The target is dUTPase from Bacillota.

Target sequence: MNWNELFQMQQRLDQRIQAEHGLEDADLFSKKVLALLVELGELANETRCFKFWSLKPAKEQQVILEEYVDGLHFILSLGLEKSLYYQGALGVENGPVDTTEQFQNVFSSVHLFQESPTQAHYEQLFTAFLQLGITLGFTELEIQEAYYKKNEVNHQRQEEGY

Starting nanobody, numbered sequentially along the chain: EVQLVESGGGLVQAGGSLRLSCAASGRTSGTFGMGWFRQAPGKERTFVARIWLRYGISYYADSVKGRFTISRDNAKNTVYLQMNSLKPEDTAIYYCAALVLDSGGTIQDYWGQGTQVTVSS

Predicted structure:
């Protein structure tokens, strides 16, 4: 799968949003970090993985995939903000790991990236997020296709002035 | 609504080439992805190739990578599948599909009627 194409798609959407809101010269890094943290919390809520006190089932896989892709949007956008791209140097494990632990790994990776936005820390963040997707039961193809669909919805919202 | 009409199927010898066309008509303005699927006799329909129209980004099934090329002509609302180095295993009904985003933000799938491709050994 070619993750570089997703960076291209995200760049066009980000440039459109920034132009339409007069933000071309704005530093949006801190706001994007907060947005990612919010999306990760929403994703965790949909999985219900940490709710040891409840027997309610997780949401449907399609709902979880859509929330996951909302997080992927900001993962890509954060990389673009710092001119960093996913290189695949660390690799991901085939198959699931513990869901709650993997969420914690992603949150830790966001913190490290915020403090020191290096290629190595971006690679760790992206890799941890992909491993979370695998743990939730998604293939890379499913993730990329869901991203493409969401990107088109986001373009339509900008055309309509959402 | 979008209507999809496939053409270009036929009989070809192994190693040969064919070019399939899929013409889209109707309310095509919301169409953002088009692609090809195929169904061999007694088998399930499987993915062949897709193009994302805004970006011109193409995907291929592993079994056709390097042999098939998907392309588009936006002026004619037409997508093509150039099939080279055809194998008997490529014998199938080829279906065009489109992803359309309606004005309410809902994604709809549309399918053509299919065109037969037969590759003789």
């Amino acid at each position: 799968m070619n993750w570089n194409e997703l960076f291209q798609m995200q760049q066009r959407l980000d440039q459109r949003i920034q132009a339409e809101h007069g933000l071309e010269d704005a530093d949006l890094f801190s706001k994007k970090v907060l947005a990612l943290l919010v999306e990760l919390g929403e994703l965790a809520n949909e999985t219900r993985c940490f709710k040891f006190w409840s027997l309610k089932p997780a949401k449907e896989q399609q709902v979880i995939l859509e929330e996951y892709v909302d997080g992927l949007h900001f993962i890509l956008s954060l990389g673009l903000e710092k001119s960093l791209y996913y290189q695949g140097a660390l690799g991901v494990e085939n198959g699931p790991v513990d869901t709650t632990e993997q969420f914690q790994n992603v949150f830790s990776s966001v913190h490290l990236f915020q403090e020191s936005p290096t290629q190595a820390h971006y690679e760790q963040l992206f890799t941890a997020f992909l491993q979370l997707g695998i743990t939730l039961g998604f293939t890379e193809l499913e993730i990329q296709e869901a991203y493409y669909k969401k990107n088109e919805v986001n373009h339509q919202r900008q055309e309509e002035g959402y | 609504e979008v209507q999809l009409v496939e053409s270009g199927g036929g009989l070809v010898q192994a190693g040969g080439s064919l070019r399939l066309s899929c013409a889209a008509s109707g309310r095509t303005s919301g169409t953002f992805g088009m692609g090809w699927f195929r169904q061999a006799p007694g088998k399930e329909r499987t993915f062949v190739a897709r193009i994302w129209l805004r970006y011109g980004i193409s995907y291929y099934a592993d079994s056709v990578k390097g042999r098939f090329t998907i392309s588009r002509d936006n002026a004619k609302n037409t997508v093509y599948l150039q099939m080279n180095s055809l194998k008997p295993e490529d014998t199938a009904i080829y279906y065009c599909a489109a992803l359309v985003l309606d004005s309410g933000g809902t994604i709809q799938d549309y399918w053509g009627q299919g065109t037969q491709v037969t590759v003789s050994s």

All structures here are computed, and every statement about binding is a prediction from a modelled interface rather than a measurement.

The mutant Phe32→Tyr/Tyr55→Arg/Ile57→Phe is predicted to bind much more weakly than the starting design, which serves as the reference. In the reference, Phe32 (CDR1) rests against target Lys149 and Glu152, while Tyr55 and Ile57 (CDR2) cover target Met9. The mutant has no reliable pose. Arg55 may be repelled by target Arg12, but the three effects cannot be separated.

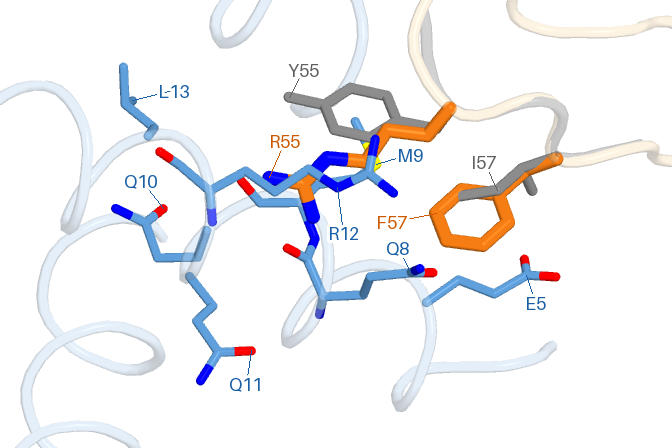
Tyr55→Arg/Ile57→Phe overlaid on the reference pose near target Glu5, Met9 and Arg12, with old side chains gray, new ones orange and target residues blue. Only one of the repeated predictions is pictured each time, with dashes for its possible hydrogen bonds; a bond that most other predictions lack is treated as absent in the text.

Trp52→Phe is predicted to be very harmful. The CDR2 tryptophan lies against target Glu145 and Tyr148, and with phenylalanine the nanobody cannot be placed confidently. A smaller aromatic ring apparently cannot stand in for the broad indole.

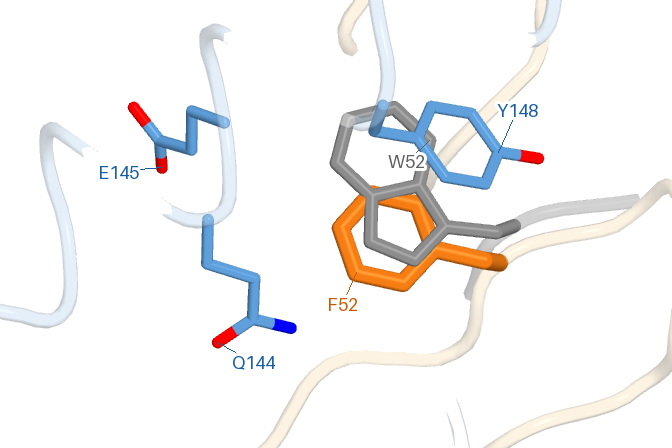
Trp52→Phe beside target Gln144, Glu145 and Tyr148.

With Phe32→Asn, predicted binding is far weaker and the pose is uncertain. A short polar amide is probably a poor substitute for a ring that covers the carbon portions of target Lys149 and Glu152.

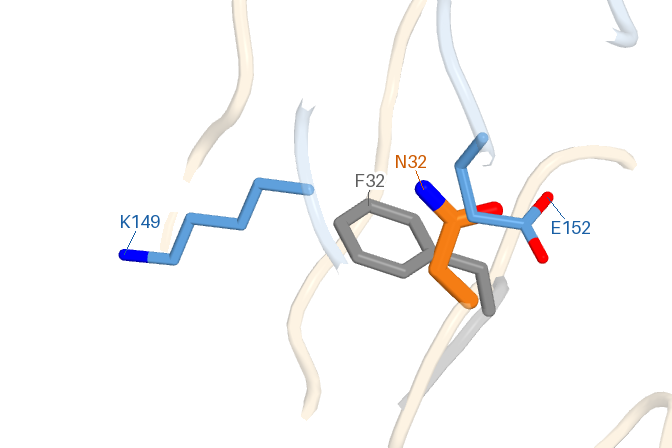
Phe32→Asn on the reference pose, with target Lys149 and Glu152.

For Trp52→Gln/Tyr55→Phe/Ser103→Glu, the modelled interaction gets much weaker, with no dependable pose. The mutant gives up the indole and also the Tyr55 hydroxyl, a likely source of that residue's hydrogen bonds to target Asn151 and His155. It adds an acid in CDR3, where serine only grazes target Gln156 and Glu160. Any of these could contribute.

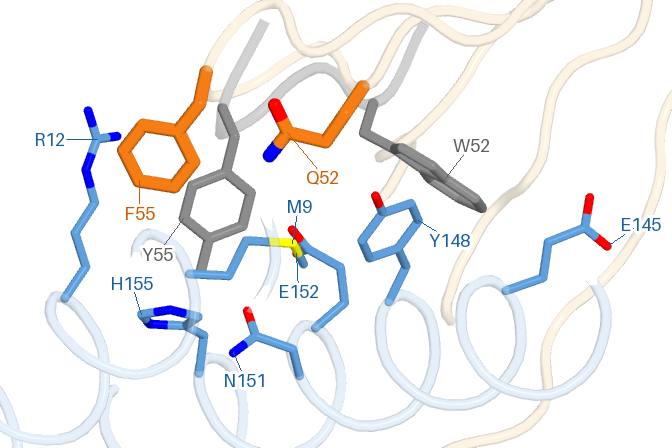
Trp52→Gln/Tyr55→Phe on the reference pose, near target Met9, Arg12, Glu145, Tyr148 and His155.

Ile57→Met/Tyr59→Asp/Gly105→Leu is predicted to bind far more weakly. Tyr59 in CDR2 contacts target Leu141 and hydrogen-bonds to Gln144 and Tyr148, so aspartate would put a charge on a partly nonpolar patch near target Glu145. Without a trustworthy pose, the replacements at 57 and 105 remain equally open to suspicion.

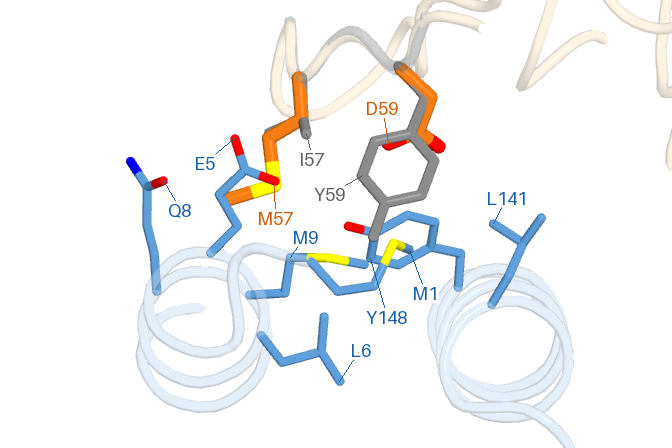
Ile57→Met/Tyr59→Asp on the reference pose, near target Glu5, Met9, Leu141 and Tyr148.

Tyr59→Leu/Leu101→Met/Asp109→Glu is predicted to be helpful and becomes the reference. Leu59 loses the tyrosine's hydrogen bonds but sits against target Leu141, Gln144 and Glu145, and the binder's Trp52 now reaches target Lys149. In CDR3, Met101 keeps the contacts with target Glu152, Val153 and Gln156, while position 109 makes no lasting contact. Closer nonpolar packing is a plausible cause, though no single replacement can be credited.

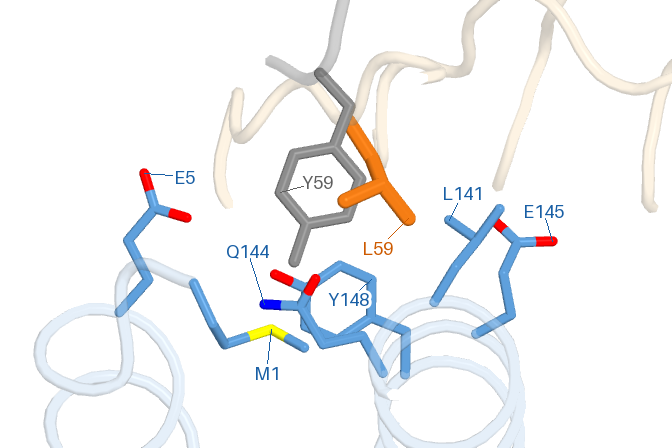
Tyr59→Leu among target Leu141, Gln144, Glu145 and Tyr148.

Gly105→Ser makes predicted binding stronger and is carried forward. The CDR3 glycine only brushes target Val153 and Gln156, whereas serine forms a hydrogen bond to target Glu160. A small hydroxyl group suits a carboxylate partner, which probably explains the gain.

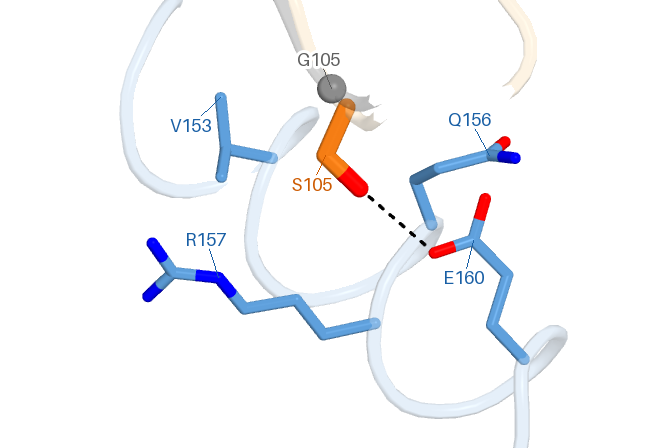
Gly105→Ser near target Val153, Gln156, Arg157 and Glu160.

The modelled interaction gets far weaker with Arg50→Lys/Tyr55→Trp/Asp102→Trp. Lys50 in CDR2 preserves the salt bridge to target Glu145. Trp55 still covers target Met9 and Arg12 but loses the hydrogen bonds to His155 and the Met9 backbone, and Trp102 finds no stable partner. The binder's Phe47 and Leu59 also lose contact with Glu145, and the bond from Ser105 to target Glu160 disappears, so the losses are widespread.

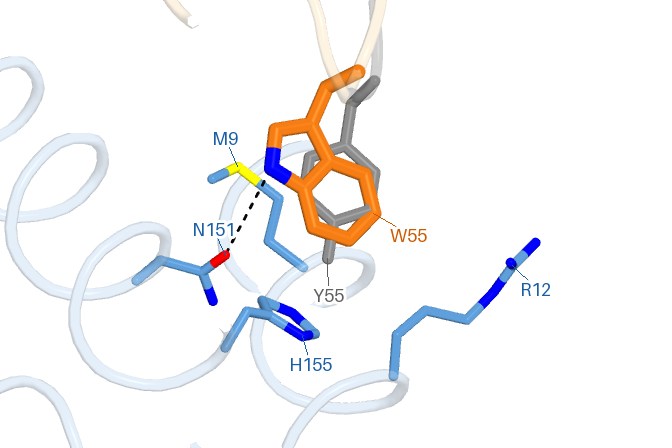
Tyr55→Trp with target Met9, Arg12, Asn151 and His155.

Arg54→Asn/Leu59→Ile/Leu99→Phe is predicted to be strongly harmful, and no clear pose emerges. Asparagine cannot reproduce the salt bridge from CDR2 Arg54 to target Glu152. The other replacements alter the shapes presented to target Leu141 and Lys149, so the cause may be shared.

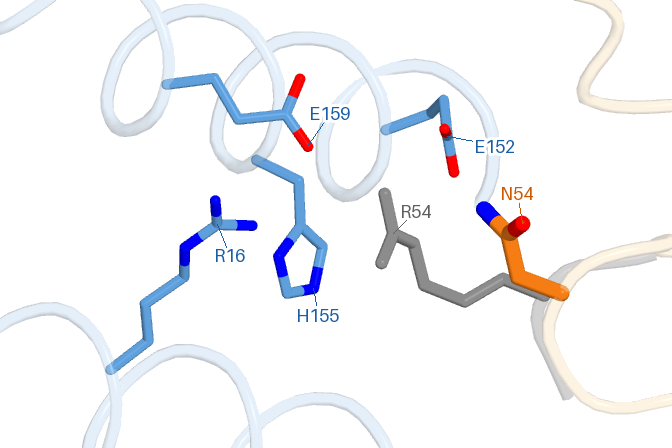
Arg54→Asn on the reference pose, with target Arg16, Glu152, His155 and Glu159.

Gly33→Ala/Asp102→Gln/Gly104→Ser is predicted to bind more tightly and becomes the new reference. Neither Ala33 nor Gln102 touches the target consistently. Ser104, replacing a glycine that scarcely reaches target Glu160, lies against Gln156 and Arg157 and hydrogen-bonds to Glu160, with the backbone taking part as well. Ser105 gives up its own bond to that glutamate, and the binder's Leu99 and Ile107 lose contact with target Lys149 and Val153 respectively. Meanwhile Arg50 packs against target Glu145 and Trp52 hydrogen-bonds to it. Ser104 is the most visible contributor, but it is not tested alone.

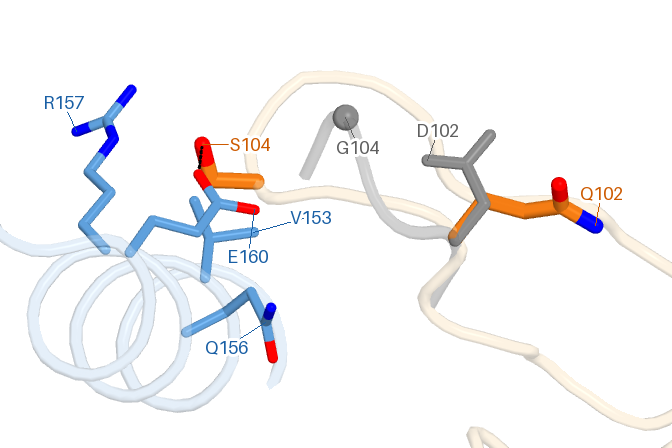
Asp102→Gln/Gly104→Ser near target Gln156, Arg157 and Glu160, with the earlier binder overlaid on the new pose.

Arg50→Lys by itself makes predicted binding much weaker. The salt bridge to target Glu145 survives, but the packing of residue 50 and framework Phe47 against it is lost, as is the Trp52 hydrogen bond. A new bond from Tyr55 to target Asn151 does not compensate. Arginine's flat guanidinium seems to organize this cluster in a way that charge alone cannot.

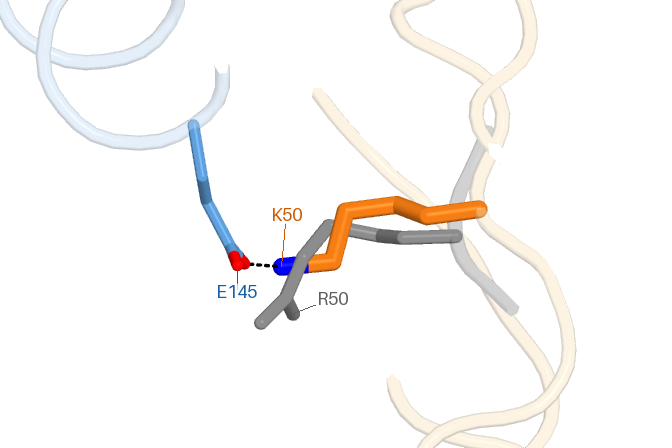
Arg50→Lys facing target Glu145.

Phe32→Leu/Tyr55→Asn/Leu59→Phe is predicted to bind much more weakly, and its placement is unreliable. It removes the rings that meet target Glu152, Met9 and Arg12, and adds bulk beside target Leu141. The individual effects are unresolved.

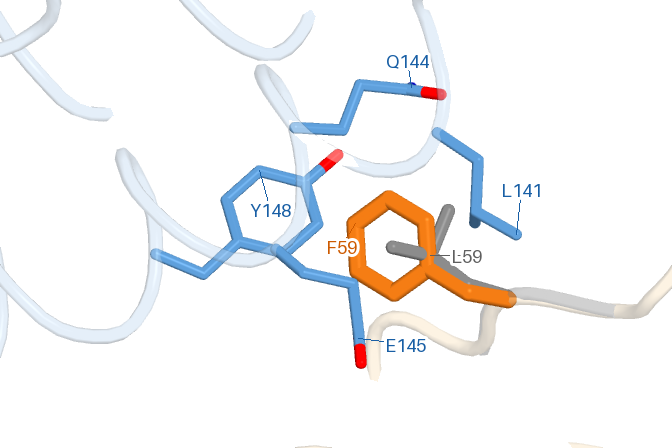
Leu59→Phe on the reference pose, among target Leu141, Gln144, Glu145 and Tyr148.

With Arg50→Glu/Tyr55→Leu/Ile107→Thr, predicted binding is again far weaker, with no convincing pose. Glu50 would face target Glu145, turning attraction into likely repulsion. Losing the Tyr55 bond to target His155 and shrinking the CDR3 side chain against target Lys149 may add to the cost.

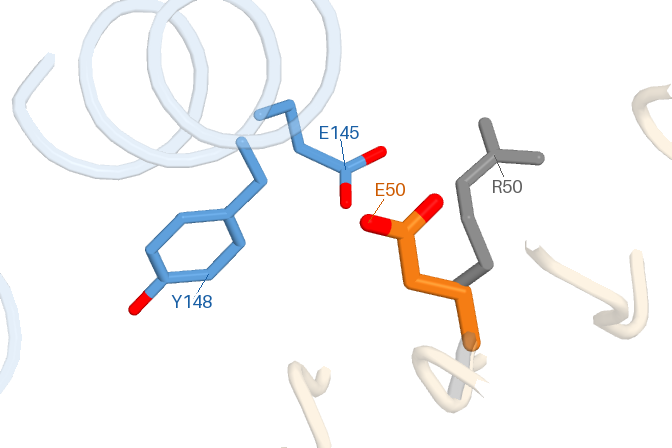
Arg50→Glu on the reference pose, near target Glu145 and Tyr148.

Arg54→Tyr is predicted to be very harmful and leaves the pose undetermined. Although Arg54 sits close to the like charge of target Arg16, its salt bridge to Glu152 and packing against His155 appear to outweigh that drawback.

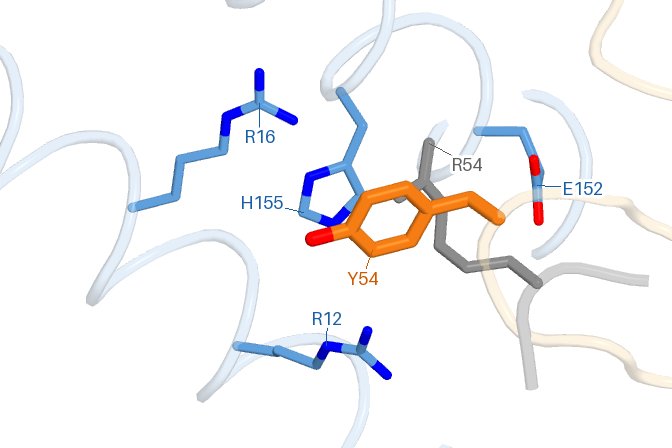
Arg54→Tyr with target Arg12, Arg16, Glu152 and His155.

Leu59→His is predicted to be harmless but no improvement, so leucine stays. Histidine keeps the contacts with target Leu141, Gln144, Glu145 and Tyr148 and adds a hydrogen bond to Glu145. The binder's Phe47 and Ile57 lose contact with target Glu145 and Met9 respectively, which may cancel the gain.

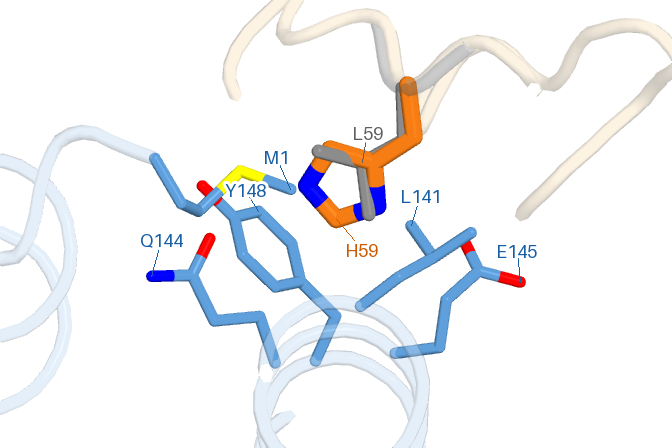
Leu59→His among target Leu141, Gln144, Glu145 and Tyr148.

The best design carries Gly33→Ala/Tyr59→Leu/Leu101→Met/Asp102→Gln/Gly104→Ser/Gly105→Ser/Asp109→Glu. It is predicted to bind far more tightly than the starting nanobody, with moderate confidence in the modelled interface.

Final sequence: EVQLVESGGGLVQAGGSLRLSCAASGRTSGTFAMGWFRQAPGKERTFVARIWLRYGISLYADSVKGRFTISRDNAKNTVYLQMNSLKPEDTAIYYCAALVMQSSSTIQEYWGQGTQVTVSS

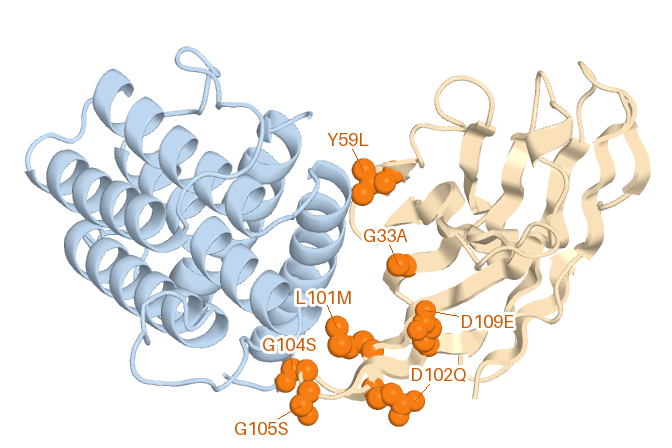
The final complex, with the target pale blue, the binder pale orange and side chains that differ from the start as orange spheres.

On this helical surface, the predictions favor a binder that surrounds target Glu145 with Arg50, Trp52 and Phe47, and meets target Glu152 with Arg54 and Phe32. Tyr55 covers target Met9 and Arg12 and bonds to His155, though it is never replaced alone. Position 59 accepts leucine or histidine against target Leu141 and Tyr148. In CDR3, the predictions favor nonpolar side chains at 101 and 107, against target Val153 and Lys149, and a serine at 104 or 105 that reaches target Glu160. They argue against a small polar residue at 32, a smaller ring at 52 and losing the charge at 54. Even a conservative lysine at 50 is best avoided.